Designing a nanobody against a Bacillaceae TniQ family protein

How can a binder cover greasy side chains without stranding the polar groups beside them? This largely helical site on a TniQ family protein from Bacillaceae poses that problem, mixing aromatic rings with amides and charges of both signs.

Target sequence: MINFLPQIYENELLYSVIARYQRMTGIVSKRALVEDLFGRIIKYYSSLFPQYIQSFVDNLPLGSKITVKELIQNHTMYSFYTAFLSEKKANTVYQHMAYGNKGAKINPKQLIGLGGSKVRFQNI

Starting nanobody: QVQLQESGGGLVQPGGSLRLSCAASGDLSNILFFGWYRQAPGHQRELVAVKTSSGKTEYTESVKGRFTISRDNARKMVYLQMNSLKPEDTAVYYCNARKFVGSDANPYLYDYWGQGTQVTVSS

In silico complex, binder last:
């Protein structure tokens, strides 16, 4: 459990919050930073497509009111990336972002690395 | 539950303009985004434009620079301004709202759709 998290700004993406935390703590290693914030090792952590967000919330200071839904909805690119997906596929992506592969297995490169046309699946 | 009602479709000549309107009602809490989709005969429904709860907009490539999605939160309206219309824009246009339903512990995304409004672009 971490002792403190910087104030999350309106519309600020989670990677920005993590970068501010890194500057405040002086943690140099990305692996160590992620392990400190999430309370677990994340083998393939992506800054633009985070996973294990439930673990991040569970590792927040006592009395924190931030929820997994709020983070995914308002502080990630989830809405933008999943707009091109069916509701069923969007729910699968939500489960992966919340719980990693335990929630759902997805290929993050299909969402992030495909560029605009492939990220915006024409067959929703 | 969300109800969506489109209006503003019609017949227009190439190069013309139309403004589609979508009246939203019901429980508008926890909206992830509003969007406009279209479906031409023999084609799958495709995303045209989306406006997220954070205010970010995105458009399919074929309409960038010609179409603008906007919202009037006070009137609970979503608009699609369509300029420089082309015959390939001919389709039924659907307003969409995607929102979280269920509990905060077990949220689930659900899509709400209007009935559609026909846009026909022909000389």
């Amino acid at each position: 459990m971490i002792n403190f998290l910087p104030q999350i700004y309106e519309n600020e993406l989670l990677y920005s919050v993590i970068a501010r935390y890194q500057r405040m703590t002086g943690i140099v290693s990305k692996r160590a930073l992620v392990e400190d914030l999430f309370g677990r090792i994340i083998k393939y952590y992506s800054s633009l497509f985070p996973q294990y967000i439930q673990s991040f919330v569970d590792n927040l200071p006592l009395g924190s009111k931030i929820t997994v839904k709020e983070l995914i909805q308002n502080h990630t690119m989830y809405s933008f990336y999943t707009a091109f997906l069916s509701e069923k596929k969007a729910n699968t992506v939500y489960q992966h972002m919340a719980y990693g592969n335990k929630g759902a297995k997805i290929n993050p490169k299909q969402l992030i690395g495909l560029g605009g046309s492939k990220v915006r699946f024409q067959n929703i | 539950q969300v109800q969506l009602q489109e209006s503003g479709g019609g017949l227009v000549q190439p190069g013309g303009s139309l403004r589609l309107s979508c009246a939203a009602s019901g429980d508008l809490s926890n909206i992830l985004f509003f969007g406009w989709y279209r479906q031409a005969p023999g084609h799958q429904r495709e995303l045209v434009a989306v406006k997220t709860s954070s205010g970010k907009t995105e458009y399919t490539e074929s309409v960038k620079g010609r179409f603008t999605i906007s919202r009037d939160n006070a009137r609970k309206m979503v608009y699609l301004q369509m300029n420089s219309l082309k015959p390939e824009d001919t389709a039924v246009y659907y307003c969409n709202a995607r929102k979280f339903v269920g509990s905060d512990a077990n949220p689930y995304l659900y899509d709400y759709w209007g009935q559609g409004t026909q846009v026909t672009v022909s000389s």

Every structure and change in binding described here is predicted, not measured. Numbering runs sequentially along each chain, without an antibody scheme. All mutations are in the binder, and the starting nanobody is the current lead until displaced.

1. What does D104S+P107T do in CDR3? Predicted binding is essentially unchanged, so the current lead stays. The pose differs, however: Ser104 meets target Ile124, whereas Asp104 forms a salt bridge with target Lys69. Position 107 trades packing against target Lys69 and Tyr94 for hydrogen bonds to Leu13, Tyr15 and Ser16. The tie therefore says little about the original contacts.

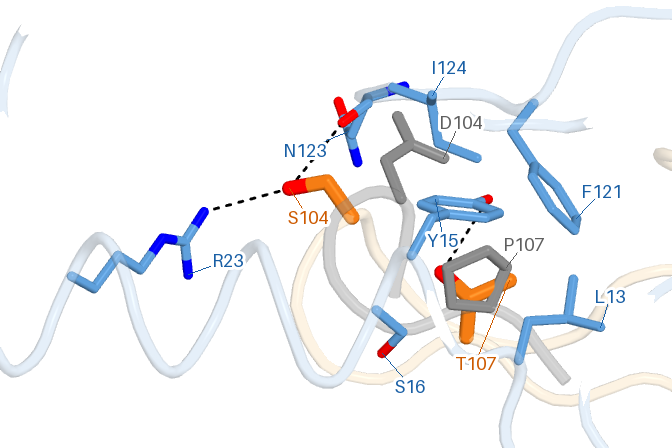
D104S+P107T near target Leu13, Tyr15, Ser16 and Ile124, with the old binder overlaid on the new pose (old side chains gray, new orange, target blue). Throughout, dashed lines are the polar contacts of just the one model drawn; the text goes by what most predictions agree on, which may be fewer bonds.

2. How does I31L+K56S+L109Y, spanning all three CDRs, fare? It ranks far worse. In the current lead, the Ile31 backbone bonds to target Gln73, Lys56 lies against target Phe80, and Leu109 contacts target Tyr78, Ala90 and Asn91. The variant cannot be placed reliably, and no single mutation can be blamed.

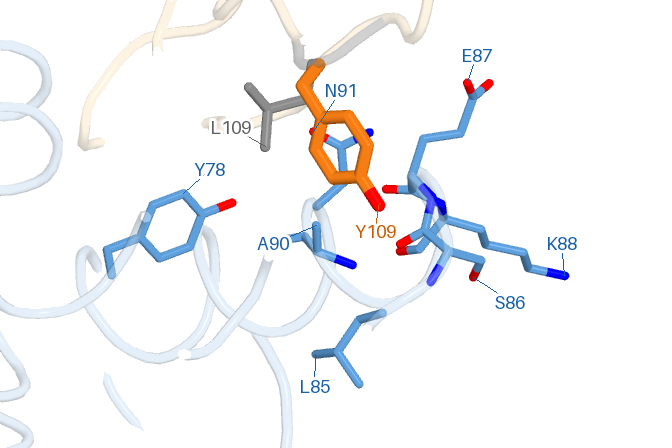
L109Y overlaid on the earlier pose, near target Tyr78, Ala90 and Asn91.

3. Can lysine stand in for arginine in CDR3, as R98K? Predicted affinity falls sharply. Arg98 hydrogen-bonds to the target backbone at Thr82 and Leu85 and rests against Glu87; with lysine, no dependable pose emerges. Since the charge is retained, arginine's flat, branched array of hydrogen-bond donors is probably what matters.

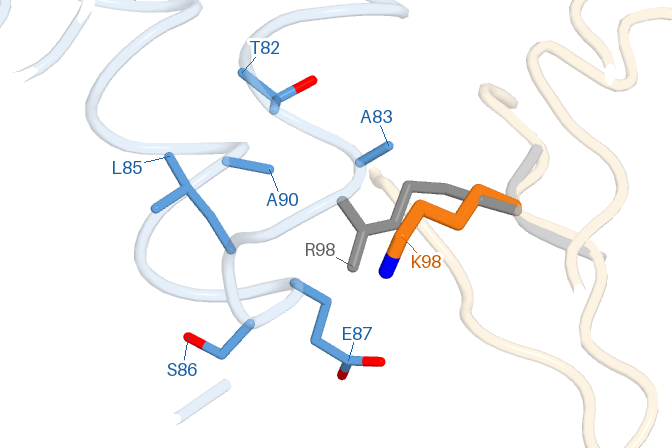
R98K overlaid on the earlier pose, near target Thr82, Leu85 and Glu87.

4. What follows from T52F+E58V in CDR2? The variant ranks far better and becomes the current lead. Where Thr52 touches only target Ser79, Phe52 also reaches Phe80 and Ala83, and position 58 shifts from target Phe80 to Phe84. Nonpolar side chains plausibly suit this greasy patch, although the credit cannot be divided. Binder Ile31 loses its bond to target Gln73, and Leu32 its contact with target Tyr78.

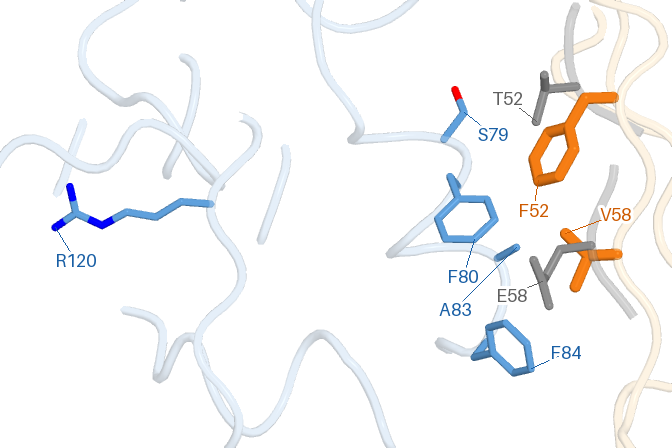
T52F+E58V with target Ser79, Phe80, Ala83 and Phe84.

5. What happens when N30E+F33R+D111R alters charges in CDR1 and CDR3? Predicted binding is greatly reduced, and the pose becomes uncertain. Beforehand, Asn30 grazes target Lys69, Phe33 covers target Ala83, and Asp111 sits beside target Glu87. Arg111 might complement that glutamate, but any benefit could be outweighed by its bulk or by putting a charge at position 33.

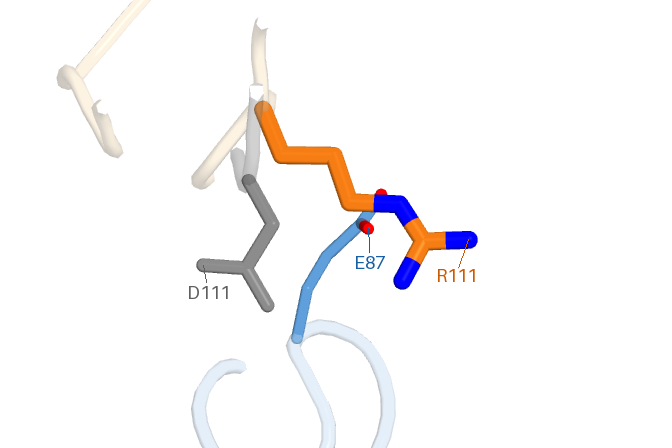
D111R with target Glu87.

6. Where does F52S+L109I rank? About level with the current lead, which is kept. Ser52 only brushes target Ser79, giving up the ring's broader packing, while Ile109 retains contacts with target Tyr78 and Asn91. Binder Asp111 loses contacts, but Ile31, Leu32 and Val50 gain some, which may compensate.

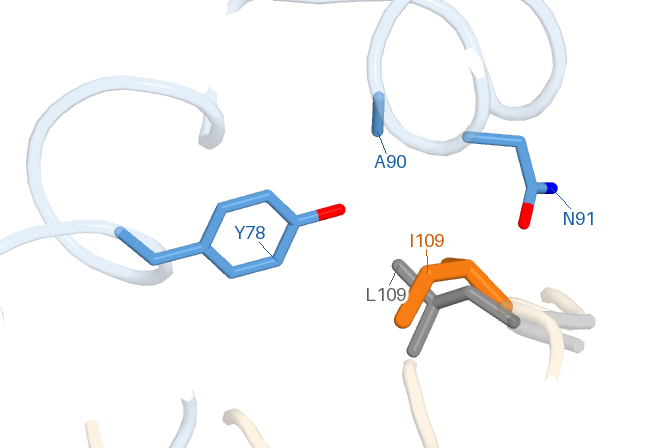
L109I with target Tyr78, Ala90 and Asn91.

7. What about R98L+L109I? It comes out far behind in the prediction, without a trustworthy pose. L109I is tolerated in variant 6, so suspicion falls on R98L: a leucine side chain cannot donate arginine's hydrogen bonds to the target backbone at Thr82 and Leu85.

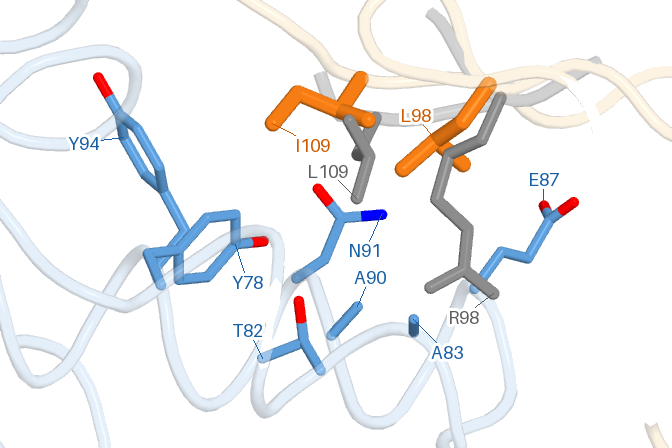
R98L+L109I overlaid on the earlier pose, near target Tyr78, Thr82 and Asn91.

8. How does CDR3 respond to F100I+Y108K? Predicted affinity falls steeply. Phe100 nestles among target Lys69, Gln73 and Tyr94, and Tyr108 leans on target Asn91. With both rings gone, no convincing complex is found. Lost aromatic packing is a likely cause, though neither mutation is tested alone.

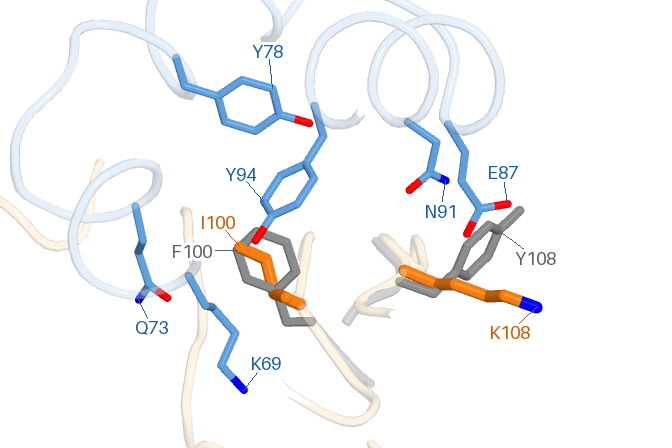
F100I+Y108K with target Lys69, Gln73, Asn91 and Tyr94.

9. What comes of mutating consecutive CDR3 residues in L109M+Y110P+D111N? This variant ranks far worse. Met109 touches target Ala90 and Asn91 but lacks leucine's Tyr78 contact and backbone bond to Asn91. Asn111 lets go of target Glu87, and binder Asp104 loses its salt bridge. Position 110 still just grazes the target, but proline may distort the loop.

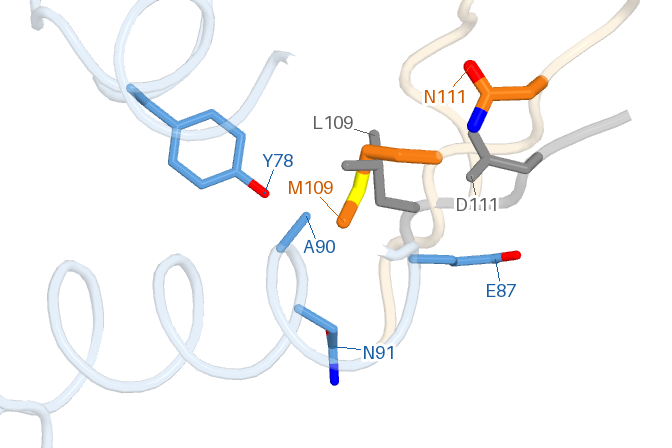
L109M+D111N with target Tyr78, Glu87, Ala90 and Asn91.

10. Does F100W+S103D+A105S, also in CDR3, shift the ranking? Predicted binding is improved, making this the current lead. Trp100 keeps phenylalanine's contacts, adds target Tyr78 and hydrogen-bonds to target Gln73. Position 103 still has no stable contact, and 105 still skims target Tyr99. The larger indole and its NH are thus the likeliest explanation, though their effect is not isolated.

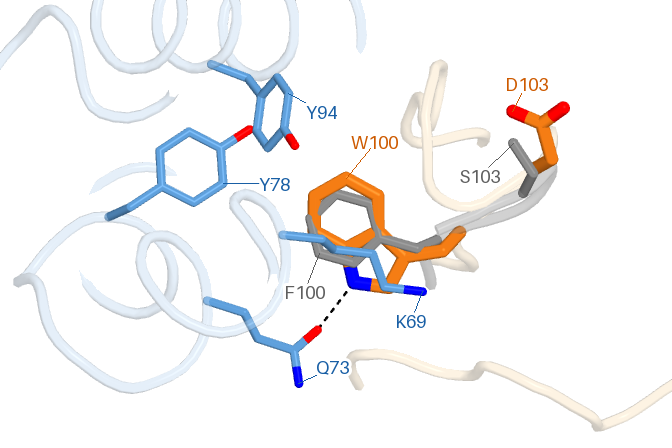
F100W+S103D with target Lys69, Gln73, Tyr78 and Tyr94.

11. How does D104E+S105N+L109T compare? It ranks worse. Glu104 preserves the salt bridge to target Lys69, and position 105 stays peripheral. Thr109 gains a hydrogen bond to target Asn91 but loses target Tyr78, suggesting that the polar contact does not repay the lost packing.

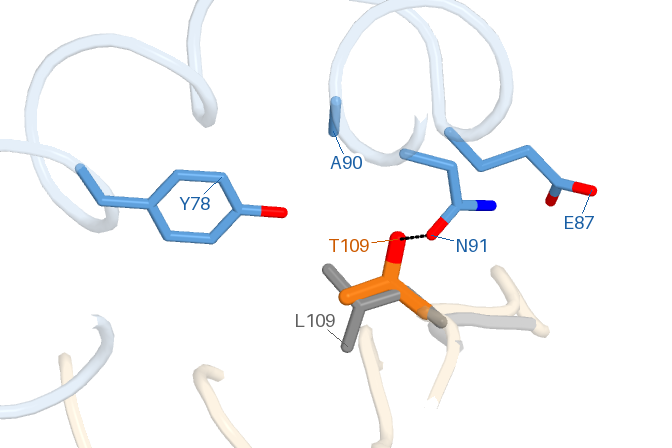
L109T with target Tyr78 and Asn91.

12. What is the effect of changing rings with W100H? Predicted binding is severely reduced, and the binder cannot be positioned with confidence. Histidine can also donate a hydrogen bond, but it is probably too small and polar to replace tryptophan across target Lys69, Gln73, Tyr78 and Tyr94.

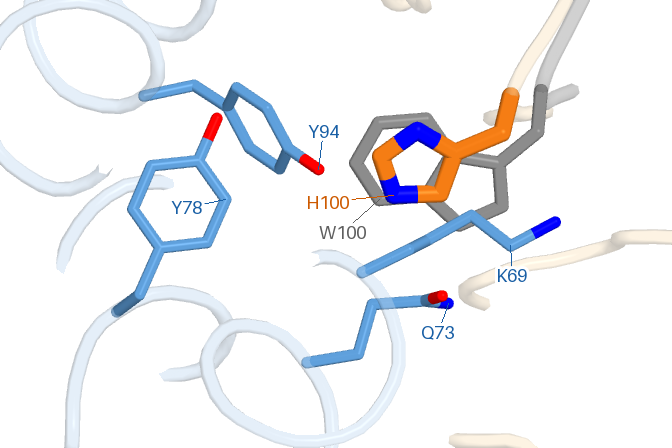
W100H with target Lys69, Gln73, Tyr78 and Tyr94.

13. Does F52M make a difference? Predicted affinity holds about steady, and Phe52 is kept. Methionine covers the same target residues, Ser79 and Phe80, so a ring appears unnecessary here. The salt bridge from binder Asp104 to target Lys69 disappears without evident cost.

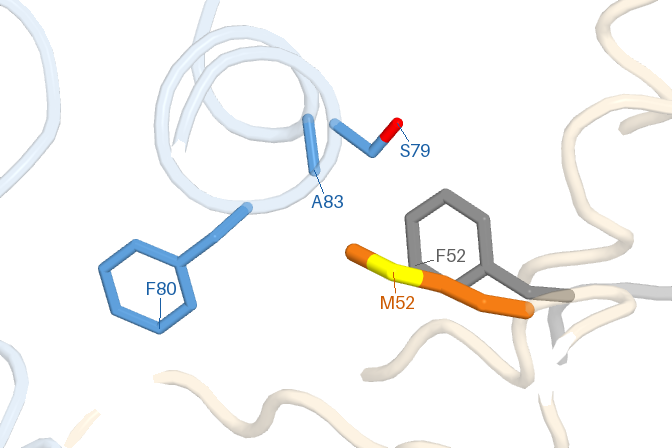
F52M with target Ser79, Phe80 and Ala83.

14. What does one extra carbon do in the CDR3 mutation V101L? The variant comes out ahead in the prediction and becomes the current lead. Neither valine nor leucine contacts the target consistently, and binder Asp104 loses its salt bridge to target Lys69. The contacts do not explain this gain.

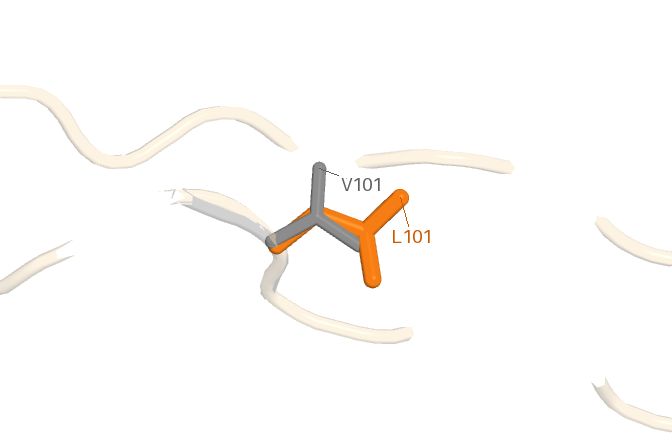
V101L, with no target residue near enough to draw.

15. How does removing a charge through D111I turn out? Predicted affinity falls. Ile111 avoids aspartate's like-charge repulsion with target Glu87, keeps the packing and adds a backbone bond. Contacts are gained elsewhere too, but binder Val58 leaves target Phe84 and Trp100 stops packing against target Gln73. Those losses may outweigh the local relief.

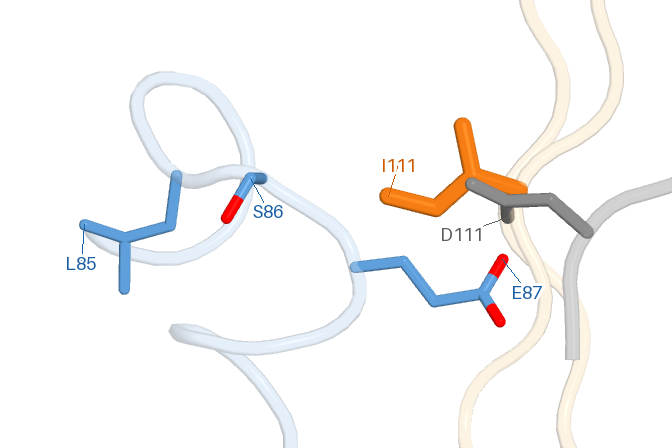
D111I with target Leu85, Ser86 and Glu87.

16. And removing one through D104M? The variant ranks far worse, with no reliable pose. Asp104 has no persistent target partner in the current lead, so direct contacts offer no explanation. An effect on loop shape is possible but unproven.

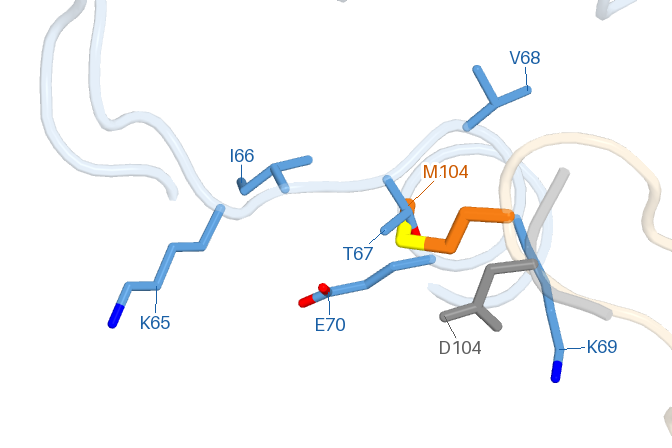
D104M overlaid on the earlier pose, near target Lys65, Lys69 and Glu70.

17. What results from F52G in CDR2? Predicted binding is much reduced. Phe52 rests on target Ser79, whereas glycine makes no lasting contact, and binder Trp100 loses its packing against target Gln73. Given that methionine, and serine alongside L109I, are tolerated in earlier backgrounds, the trouble may be glycine's flexibility or its complete lack of a side chain.

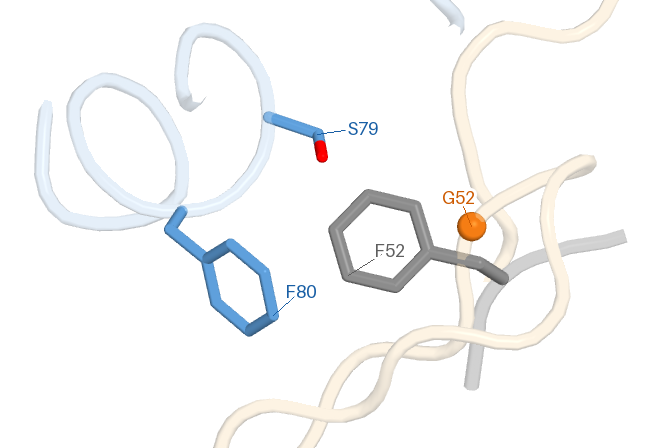
F52G with target Ser79 and Phe80.

18. How does L109Y do on its own? It comes out behind in the prediction. Tyr109 keeps leucine's contacts with target Tyr78 and Asn91, reaches Tyr94 and hydrogen-bonds to Gln73. Binder Trp100, however, loses both its bond and its packing with that glutamine, so the two rings seem to compete.

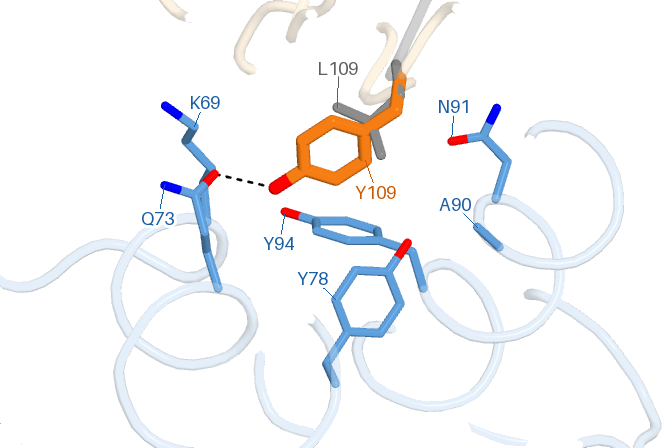
L109Y with target Gln73, Tyr78, Asn91 and Tyr94.

The best design overall is variant 14, which carries T52F+E58V+F100W+V101L+S103D+A105S. It ranks far better than the starting nanobody, and its interface is predicted with confidence.

Final sequence: QVQLQESGGGLVQPGGSLRLSCAASGDLSNILFFGWYRQAPGHQRELVAVKFSSGKTVYTESVKGRFTISRDNARKMVYLQMNSLKPEDTAVYYCNARKWLGDDSNPYLYDYWGQGTQVTVSS

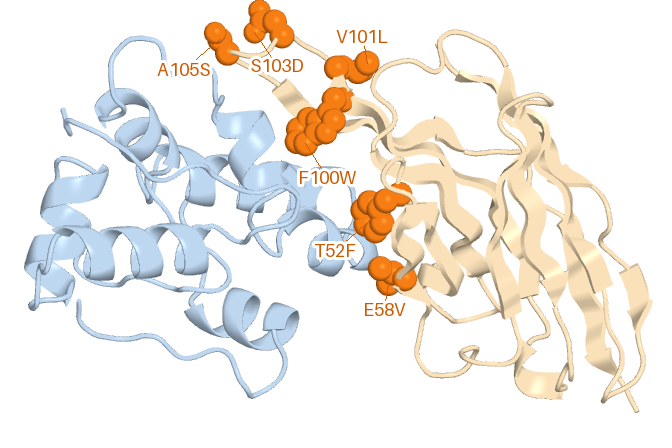
The whole final complex, with the target pale blue, the binder pale orange and side chains that differ from the start as orange spheres.

What, then, does this target want? In CDR3, the predictions favor arginine at 98, bonding to the target backbone at Thr82 and Leu85, and a large aromatic at 100, preferably tryptophan, against target Lys69, Gln73, Tyr78 and Tyr94. At 109 they favor leucine or perhaps isoleucine, which reach target Tyr78 while their backbone bonds to Asn91. Leucine is preferred at 101 for reasons the contacts leave open.

In CDR2, they favor phenylalanine or methionine at 52 together with valine at 58. With binder Phe33 and framework Leu47, these cover the target patch formed by Ser79, Phe80, Ala83 and Phe84.

The predictions disfavor replacing binder Arg98, shrinking 100, glycine at 52 and tyrosine at 109. They also disfavor the hydrophobic replacements tried for binder Asp104 and Asp111, even though one aspartate looks idle and the other faces a like charge.